The binder covered a patch near the N-terminus of an HPF/RaiA family ribosome-associated protein from Solimonas. This surface ran along a β-strand, through the following loop and onto the start of a helix.

Target sequence: MLQPLQMTFRNLEPSPALETRIRKFAERIDRFYGAIVGCRVVVDRQNGGASPQGLYRASVDLRLPGASIASTRSRGGQHAHEDPYVAVRNAFDAITRLLESHARRQRRPASRRIAAA

Starting nanobody (VHH) sequence: QVQLVESGGGVVQPGRSLRLSCAASGSISSFNLIGWYRQAPGKQRELVASINIFYDIINYADSVKGRFTISRDNSKNTMYLQMNSLKPEDTAVYYCYAELERRLSPGTYRIIDYWGQGTQVTVSS

The two are predicted to dock like this:
Amino acid sequence: MLQPLQMTFRNLEPSPALETRIRKFAERIDRFYGAIVGCRVVVDRQNGGASPQGLYRASVDLRLPGASIASTRSRGGQHAHEDPYVAVRNAFDAITRLLESHARRQRRPASRRIAAA
Amino acid sequence: QVQLVESGGGVVQPGRSLRLSCAASGSISSFNLIGWYRQAPGKQRELVASINIFYDIINYADSVKGRFTISRDNSKNTMYLQMNSLKPEDTAVYYCYAELERRLSPGTYRIIDYWGQGTQVTVSS
Repeated sequence: MLQPLQMTFRNLEPSPALETRIRKFAERIDRFYGAIVGCRVVVDRQNGGASPQGLYRASVDLRLPGASIASTRSRGGQHAHEDPYVAVRNAFDAITRLLESHARRQRRPASRRIAAA
Repeated sequence: QVQLVESGGGVVQPGRSLRLSCAASGSISSFNLIGWYRQAPGKQRELVASINIFYDIINYADSVKGRFTISRDNSKNTMYLQMNSLKPEDTAVYYCYAELERRLSPGTYRIIDYWGQGTQVTVSS
């Protein structure tokens, strides 16, 4: 990525393991797509009246050349979960699906670049 | 640990004014954002006004623009909400809010939300 990964943790103390997990997800997407300008990840701990232990929601925003996409535009990227690792995985799964859809709309003879792994 | 204490709520007639105050127990110089939210019965809590401390940028909800003014006094660790031309629709519990941002490492941030206990504002004939 051209810009460093940004991570923001709202209302929680992140573990080094969670930070490492997010970096690995971002690195994997960067390898597959190859044109990501920047990535911003937010992990937010929610206090709900019906859920006293709280739930976690994660979002991933990607800046692409001439475009941006956000995991929250996908149904899977909006779900809160009791486990922050699951919330992060769901957000990255959602952004991956949106990236694939974006690449398909931009389809070119060079689509083999995406599958270089 | 930051504590926020609101004061100045009450019952007033439509068209009157109130001034809310929020005192912070710690230094407000480290906050990235301070503001006021409100919650009417049966409704979700909504932003009323905020100040981004670093950029000194103020935002208002459309419903209060031109009527409400947010301000602060850093020497007293206090923020204010001047509410003019009050309407029955402004009836709500008003909450003082502060957001503490801490950089953990380059590109990695932690944000903590602090809330007051709320003060009732009632606008009725």

Residues are numbered sequentially along each chain, without an antibody numbering scheme. The nanobody's CDR3 lay alongside the target strand, Q6 to R10, and reached the loop at N11 to P14. Each variant was made from the baseline, the best design up to that point, and compared with it. All structures and binding effects were computed, and none was measured.

## Variant 1: positions 108 and 109

The variant with T to Y at position 108 and Y to L at position 109 was predicted to bind less strongly. Binder T108 had rested against target M7 and F9, while binder Y109 had hydrogen-bonded backbone to backbone with those residues and leaned on T8. The variant could not be placed reliably. A larger side chain at 108 may have crowded the paired strands, but this variant did not separate the substitutions.

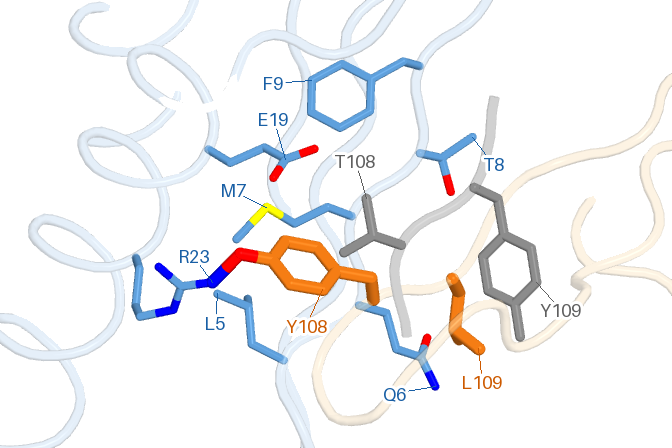
T to Y at position 108 and Y to L at position 109 near target M7, T8 and F9, with old side chains gray, new ones orange and target residues blue. Each close-up shows one of several predicted models, with close polar atoms joined by dashes; the discussion ignores those that don't recur across predictions.

## Variant 2: positions 105 and 113

With S to F at position 105 and D to A at position 113, the binder underperformed the baseline in the prediction, and its placement was uncertain. Binder S105 had only grazed target R23, whereas D113 had formed a salt bridge with target R10 and hydrogen-bonded to N11. Alanine cannot make polar side-chain contacts, so it was the likelier cause, although the phenylalanine may have contributed.

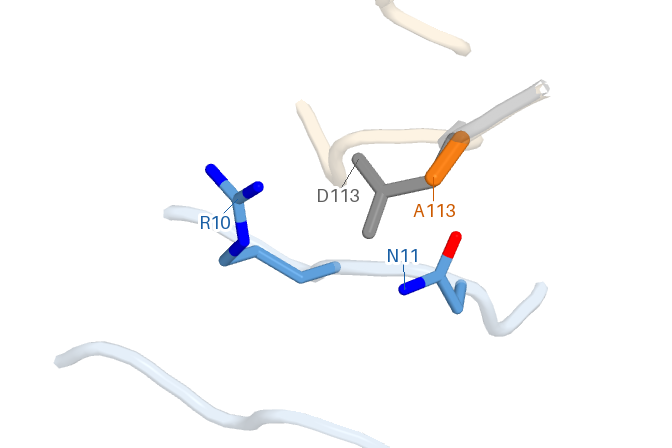
D to A at position 113 beside target R10 and N11, with the variant laid onto the earlier pose.

## Variant 3: positions 108 and 109

Once T to P at position 108 and Y to D at position 109 were made, the binder was expected to grip the target more loosely. No dependable model replaced the old contacts with target M7, T8 and F9. Proline lacks a backbone NH and aspartate is a poor strand former, so either could have disturbed the pairing.

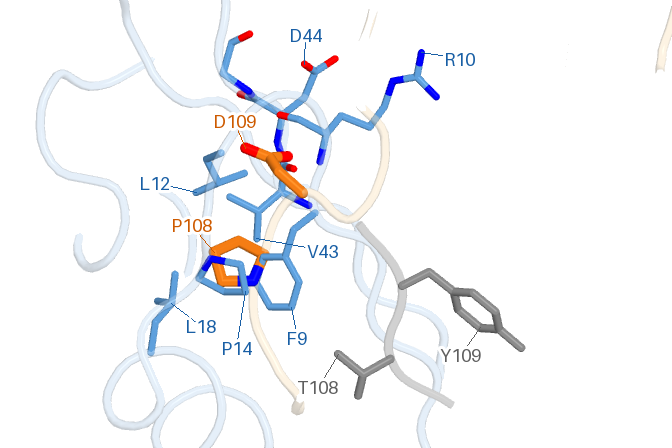
T to P at position 108 and Y to D at position 109, laid onto the earlier pose near target F9, R10, L12 and P14.

## Variant 4: positions 110 and 111

For R to S at position 110 with I to M at position 111, predicted binding worsened. Binder R110 had formed a salt bridge with target E13 and a hydrogen bond to the L12 backbone. Binder I111 had sat against target T8 and R10 while pairing with the backbone of F9 and N11. The new pose was unresolved, but serine gave up the charge and methionine the β-branching that suits a strand, and either might have mattered.

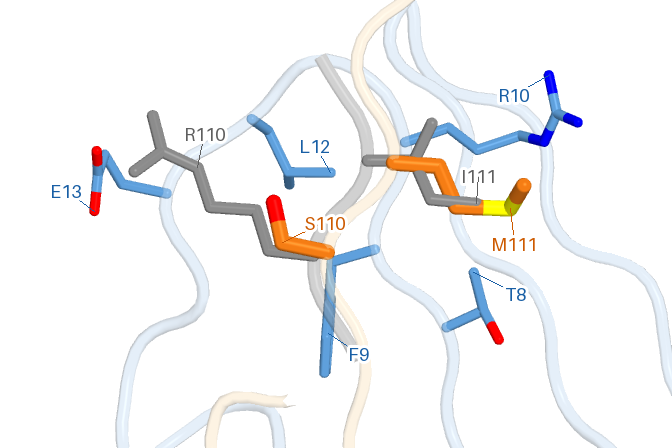
R to S at position 110 and I to M at position 111 beside target T8, F9, R10, L12 and E13.

## Variant 5: positions 110 and 112

With R to Y at position 110 and I to T at position 112, computed binding outperformed the baseline. Binder Y110 gave up the arginine's contacts with target L12 and E13, lying instead against F9 and P14 and hydrogen-bonding to E19. A ring with a polar tip plausibly suited this nonpolar patch bordered by an acid. Binder position 112 only brushed target N11 before and after, though its share of the gain was not isolated. Both substitutions entered the baseline.

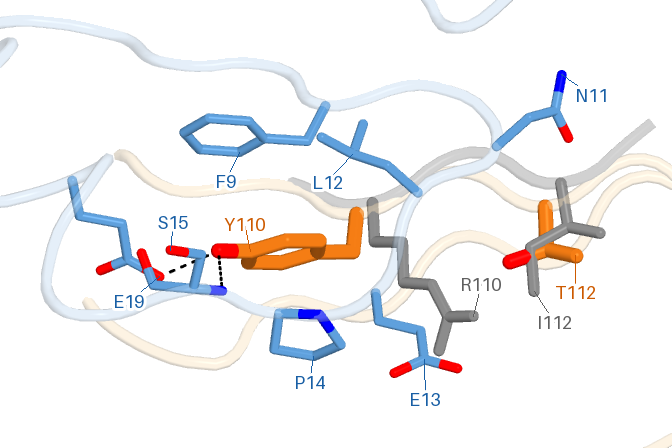
R to Y at position 110 and I to T at position 112 among target F9, N11, E13, P14 and E19.

## Variant 6: position 108

Binding was modelled for T to Y at position 108 alone, which hurt it severely. Binder T108 had been in contact with target F9, and the tyrosine version found no trustworthy placement. The ring was probably too large to fit beside the paired strands. This substitution could therefore have accounted for the loss in variant 1.

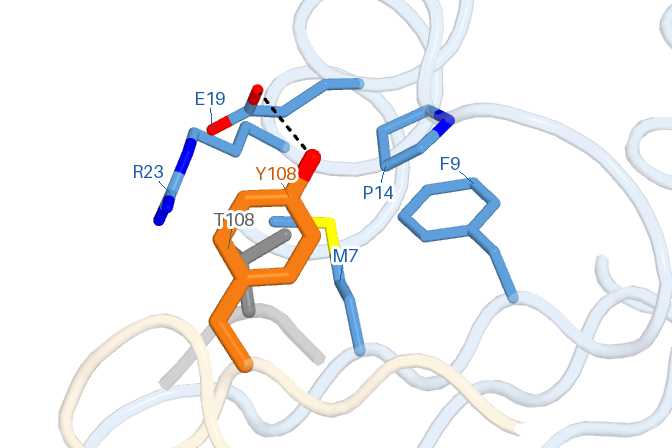
T to Y at position 108 near target M7, F9, P14, E19 and R23.

## Variant 7: positions 97 and 110

The variant with Y to F at position 97 and Y to D at position 110 was predicted to bind far less strongly, with no clear pose. By then binder Y97 made only marginal contact with target R10, while Y110 engaged F9, P14 and E19. Aspartate removed the ring and brought negative charge toward target E13 and E19, making it the more plausible, though unproven, cause.

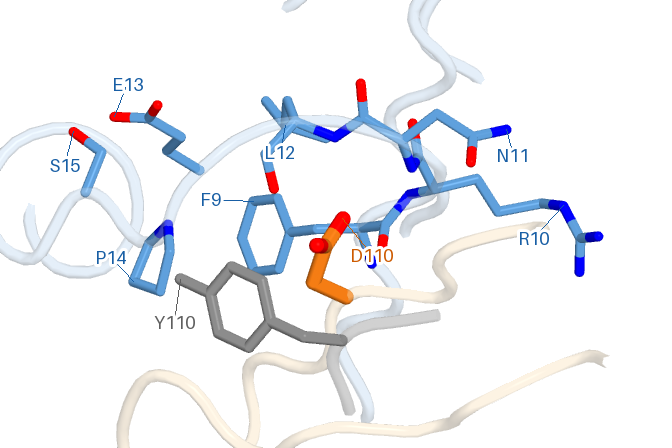
Y to D at position 110, laid onto the earlier pose near target F9, L12, E13 and P14.

## Variant 8: positions 104 and 113

With L to W at position 104 and D to E at position 113, the modelled binder performed like the baseline. Binder W104 kept the contact with target P14 and added E13, while E113 preserved the aspartate's interactions with R10 and N11. Nearby, binder T108 gained contacts with target P14 and E19, and Y110 traded F9 and E19 for L12. These shifts may have cancelled out, and the baseline was kept.

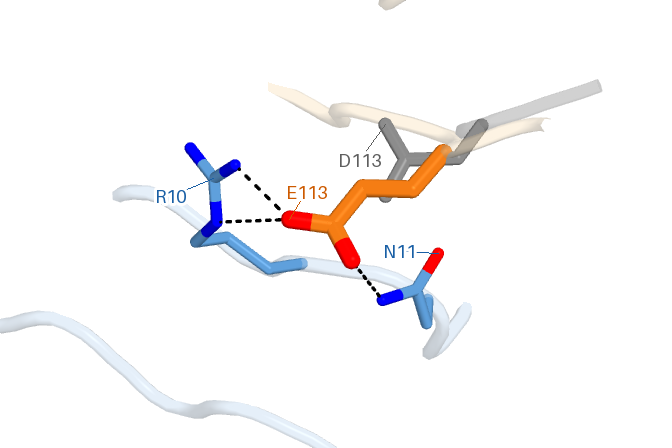
D to E at position 113 beside target R10 and N11.

## Variant 9: positions 97 and 105

After Y to Q at position 97 and S to T at position 105, the binder was expected to grip about as tightly as the baseline. Binder Q97 lost the tyrosine's faint contact with target R10. Binder T105 skimmed target R23, where serine had held no lasting contact. Both positions seemed peripheral, and neither substitution was retained.

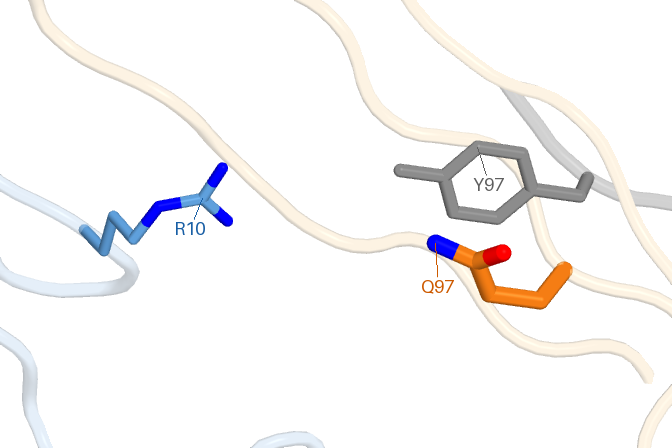
Y to Q at position 97 near target R10.

## Variant 10: position 105

For S to L at position 105, predicted binding held. The binder's serine had stayed largely clear of the target, and leucine just reached target E19. It probably buried too little nonpolar surface to matter, and the baseline kept its serine.

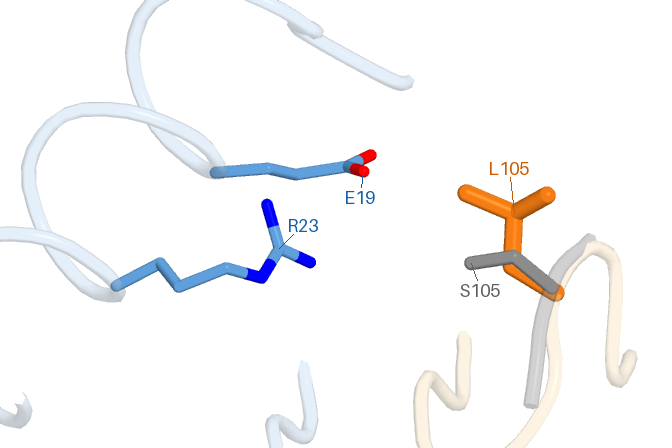
S to L at position 105 near target E19 and R23.

## Variant 11: positions 110 and 111

With Y to S at position 110 and I to V at position 111, computed binding paralleled the baseline. Binder V111 kept the isoleucine's contacts with target T8 and R10 and its backbone pairing with F9 and N11. Binder S110 lost P14 and E19 and only grazed F9 and L12. The contacts did not explain why this cost so little, but the tyrosine was evidently dispensable alongside V111. Neither substitution was carried forward.

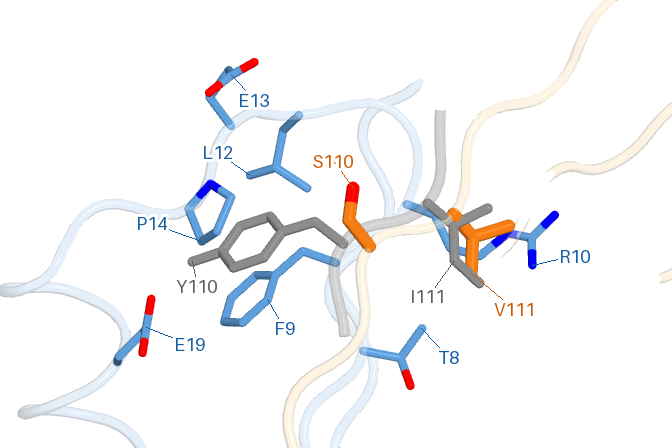
Y to S at position 110 and I to V at position 111 near target T8, F9, R10, P14 and E19.

## Variant 12: position 112

Binding was modelled for T to E at position 112, which hurt it badly and left the pose uncertain. Binder T112 had made only light contact with target N11, too little to explain so large a loss. Glutamate may have unsettled the CDR3 conformation, or added unwelcome charge next to binder D113.

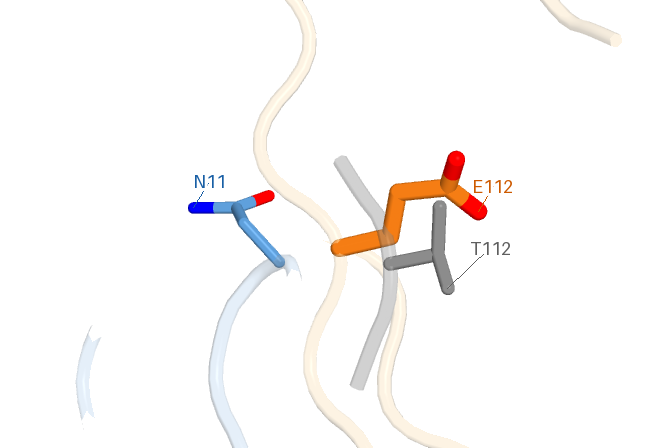
T to E at position 112 beside target N11.

## Variant 13: position 111

The variant with I to W at position 111 was predicted to bind much less strongly. Binder I111 had fitted against target T8 and R10 while its backbone bonded to F9 and N11. No reliable complex emerged with tryptophan, whose bulk probably kept the strands from closing together.

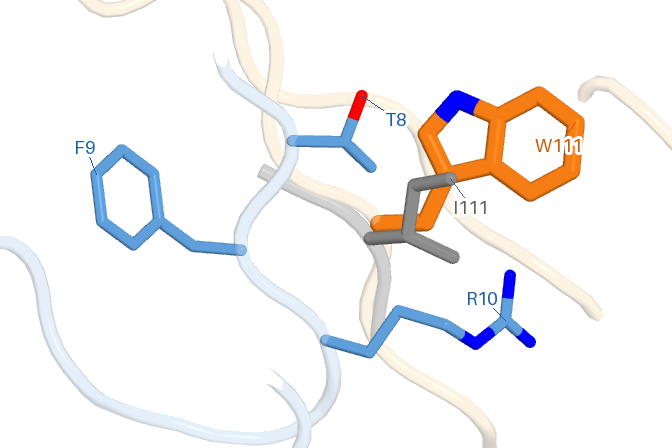
I to W at position 111, laid onto the earlier pose beside target T8, F9 and R10.

## Variant 14: position 109

With Y to T at position 109, the binder outperformed the baseline in the prediction. Binder T109 kept the backbone hydrogen bonds to target M7 and F9 but lost the tyrosine's contact with T8, so no added contact explained the gain. Threonine is β-branched and favors an extended backbone, which may have steadied the pairing. This variant became the baseline.

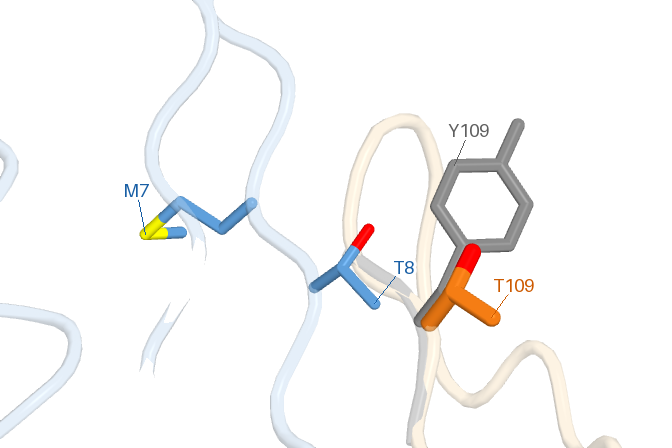
Y to T at position 109 beside target M7 and T8.

## Variant 15: positions 105 and 111

Once S to D at position 105 and I to N at position 111 were made, the binder was expected to grip far more loosely. Binder position 105, previously out of steady contact, now held a negative charge close to target E19. Binder N111 kept the backbone pairing and the contact with target R10 but lost T8. Charge repulsion and poorer nonpolar packing could each have contributed.

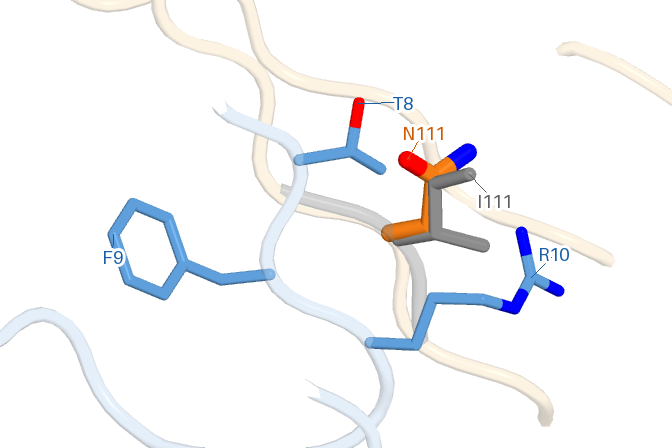
I to N at position 111 beside target T8, F9 and R10.

## Variant 16: position 113

For D to Y at position 113, predicted binding worsened. Binder Y113 lay against target R10 and N11 and kept its backbone hydrogen bond to N11, but lost the aspartate's salt bridge and side-chain hydrogen bond. The salt bridge from binder E99 to target R10 disappeared too. Together with the alanine and glutamate variants, this suggested that R10 was best met by an acid here.

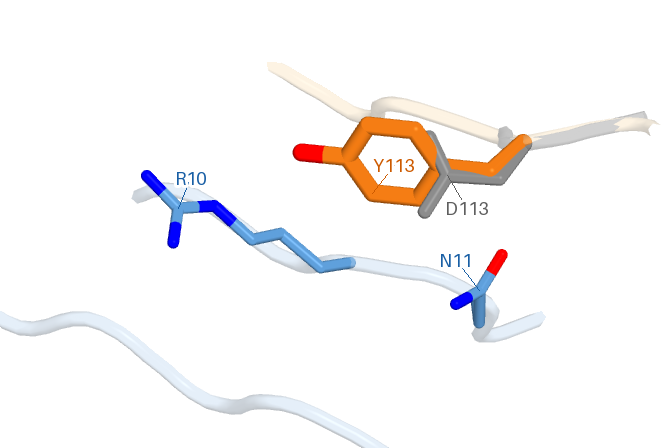
D to Y at position 113 beside target R10 and N11.

## Variant 17: positions 52 and 108

With N to K at position 52 and T to V at position 108, computed binding surpassed the baseline. Binder position 52, in CDR2, had no persistent target contact with either residue. Binder V108 kept the contact with target F9 and added E19. Valine has threonine's shape with a methyl in place of the hydroxyl, which plausibly suited the F9 ring, although an indirect effect of the lysine was not excluded. Both substitutions were carried forward.

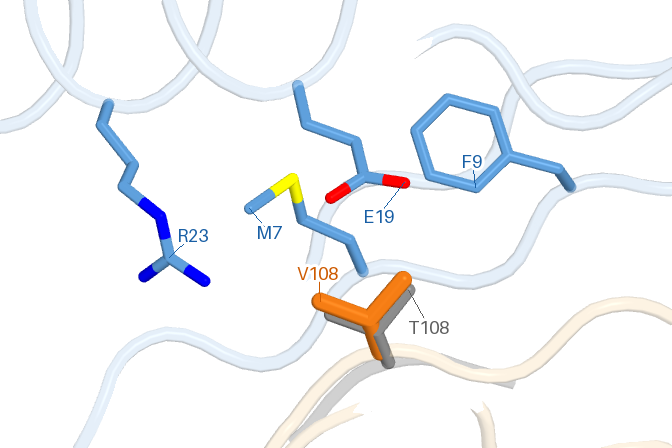
T to V at position 108 near target M7, F9, E19 and R23.

## Variant 18: positions 55 and 56

Binding was modelled for Y to T at position 55 with D to G at position 56, which neither helped nor hurt it. These binder CDR2 positions made no lasting contact with the target before or after, which probably explained the indifference. The baseline was unchanged.

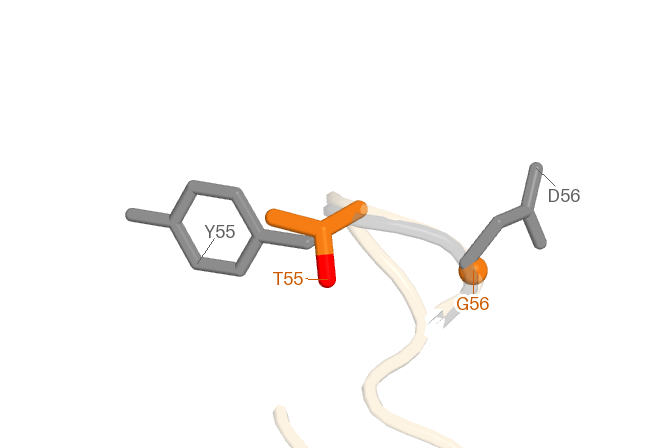
Y to T at position 55 and D to G at position 56, with the old binder laid onto the new pose and no target residue near enough to draw.

## The resulting design

Variant 17 was the best overall. It carried N to K at position 52, T to V at position 108, Y to T at position 109, R to Y at position 110 and I to T at position 112. It was predicted to bind far better than the starting nanobody, with moderate confidence in the modelled interface.

Final sequence: QVQLVESGGGVVQPGRSLRLSCAASGSISSFNLIGWYRQAPGKQRELVASIKIFYDIINYADSVKGRFTISRDNSKNTMYLQMNSLKPEDTAVYYCYAELERRLSPGVTYITDYWGQGTQVTVSS

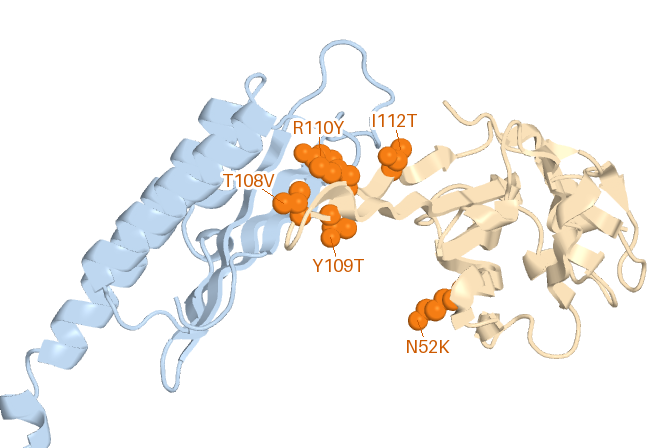
The whole final complex, with the target pale blue, the binder pale orange and side chains that differ from the start as orange spheres.

## What the predictions favored

The predictions favored a CDR3 that paired with the target strand, with binder G107, T109 and I111 bonding to the backbone of target M7, F9 and N11. Compact, β-branched side chains suited this stretch: valine at 108 against target F9, threonine at 109, and isoleucine or valine at 111 against target T8 and R10.

Target R10 was best served by acids, namely binder E99 and aspartate or glutamate at 113, which also hydrogen-bonded to target N11. Binder L104 covered target P14. Y110 lay against target F9 and P14 and hydrogen-bonded to E19 and the S15 backbone, although serine was tolerated there alongside V111.

The clearest things to avoid, each tested alone, were tyrosine at 108, tryptophan at 111, glutamate at 112 and tyrosine in place of the acid at 113. Paired substitutions also cautioned, less firmly, against proline or aspartate at 108 and 109 respectively, methionine or asparagine at 111, and acids at 105 or 110, near target E19.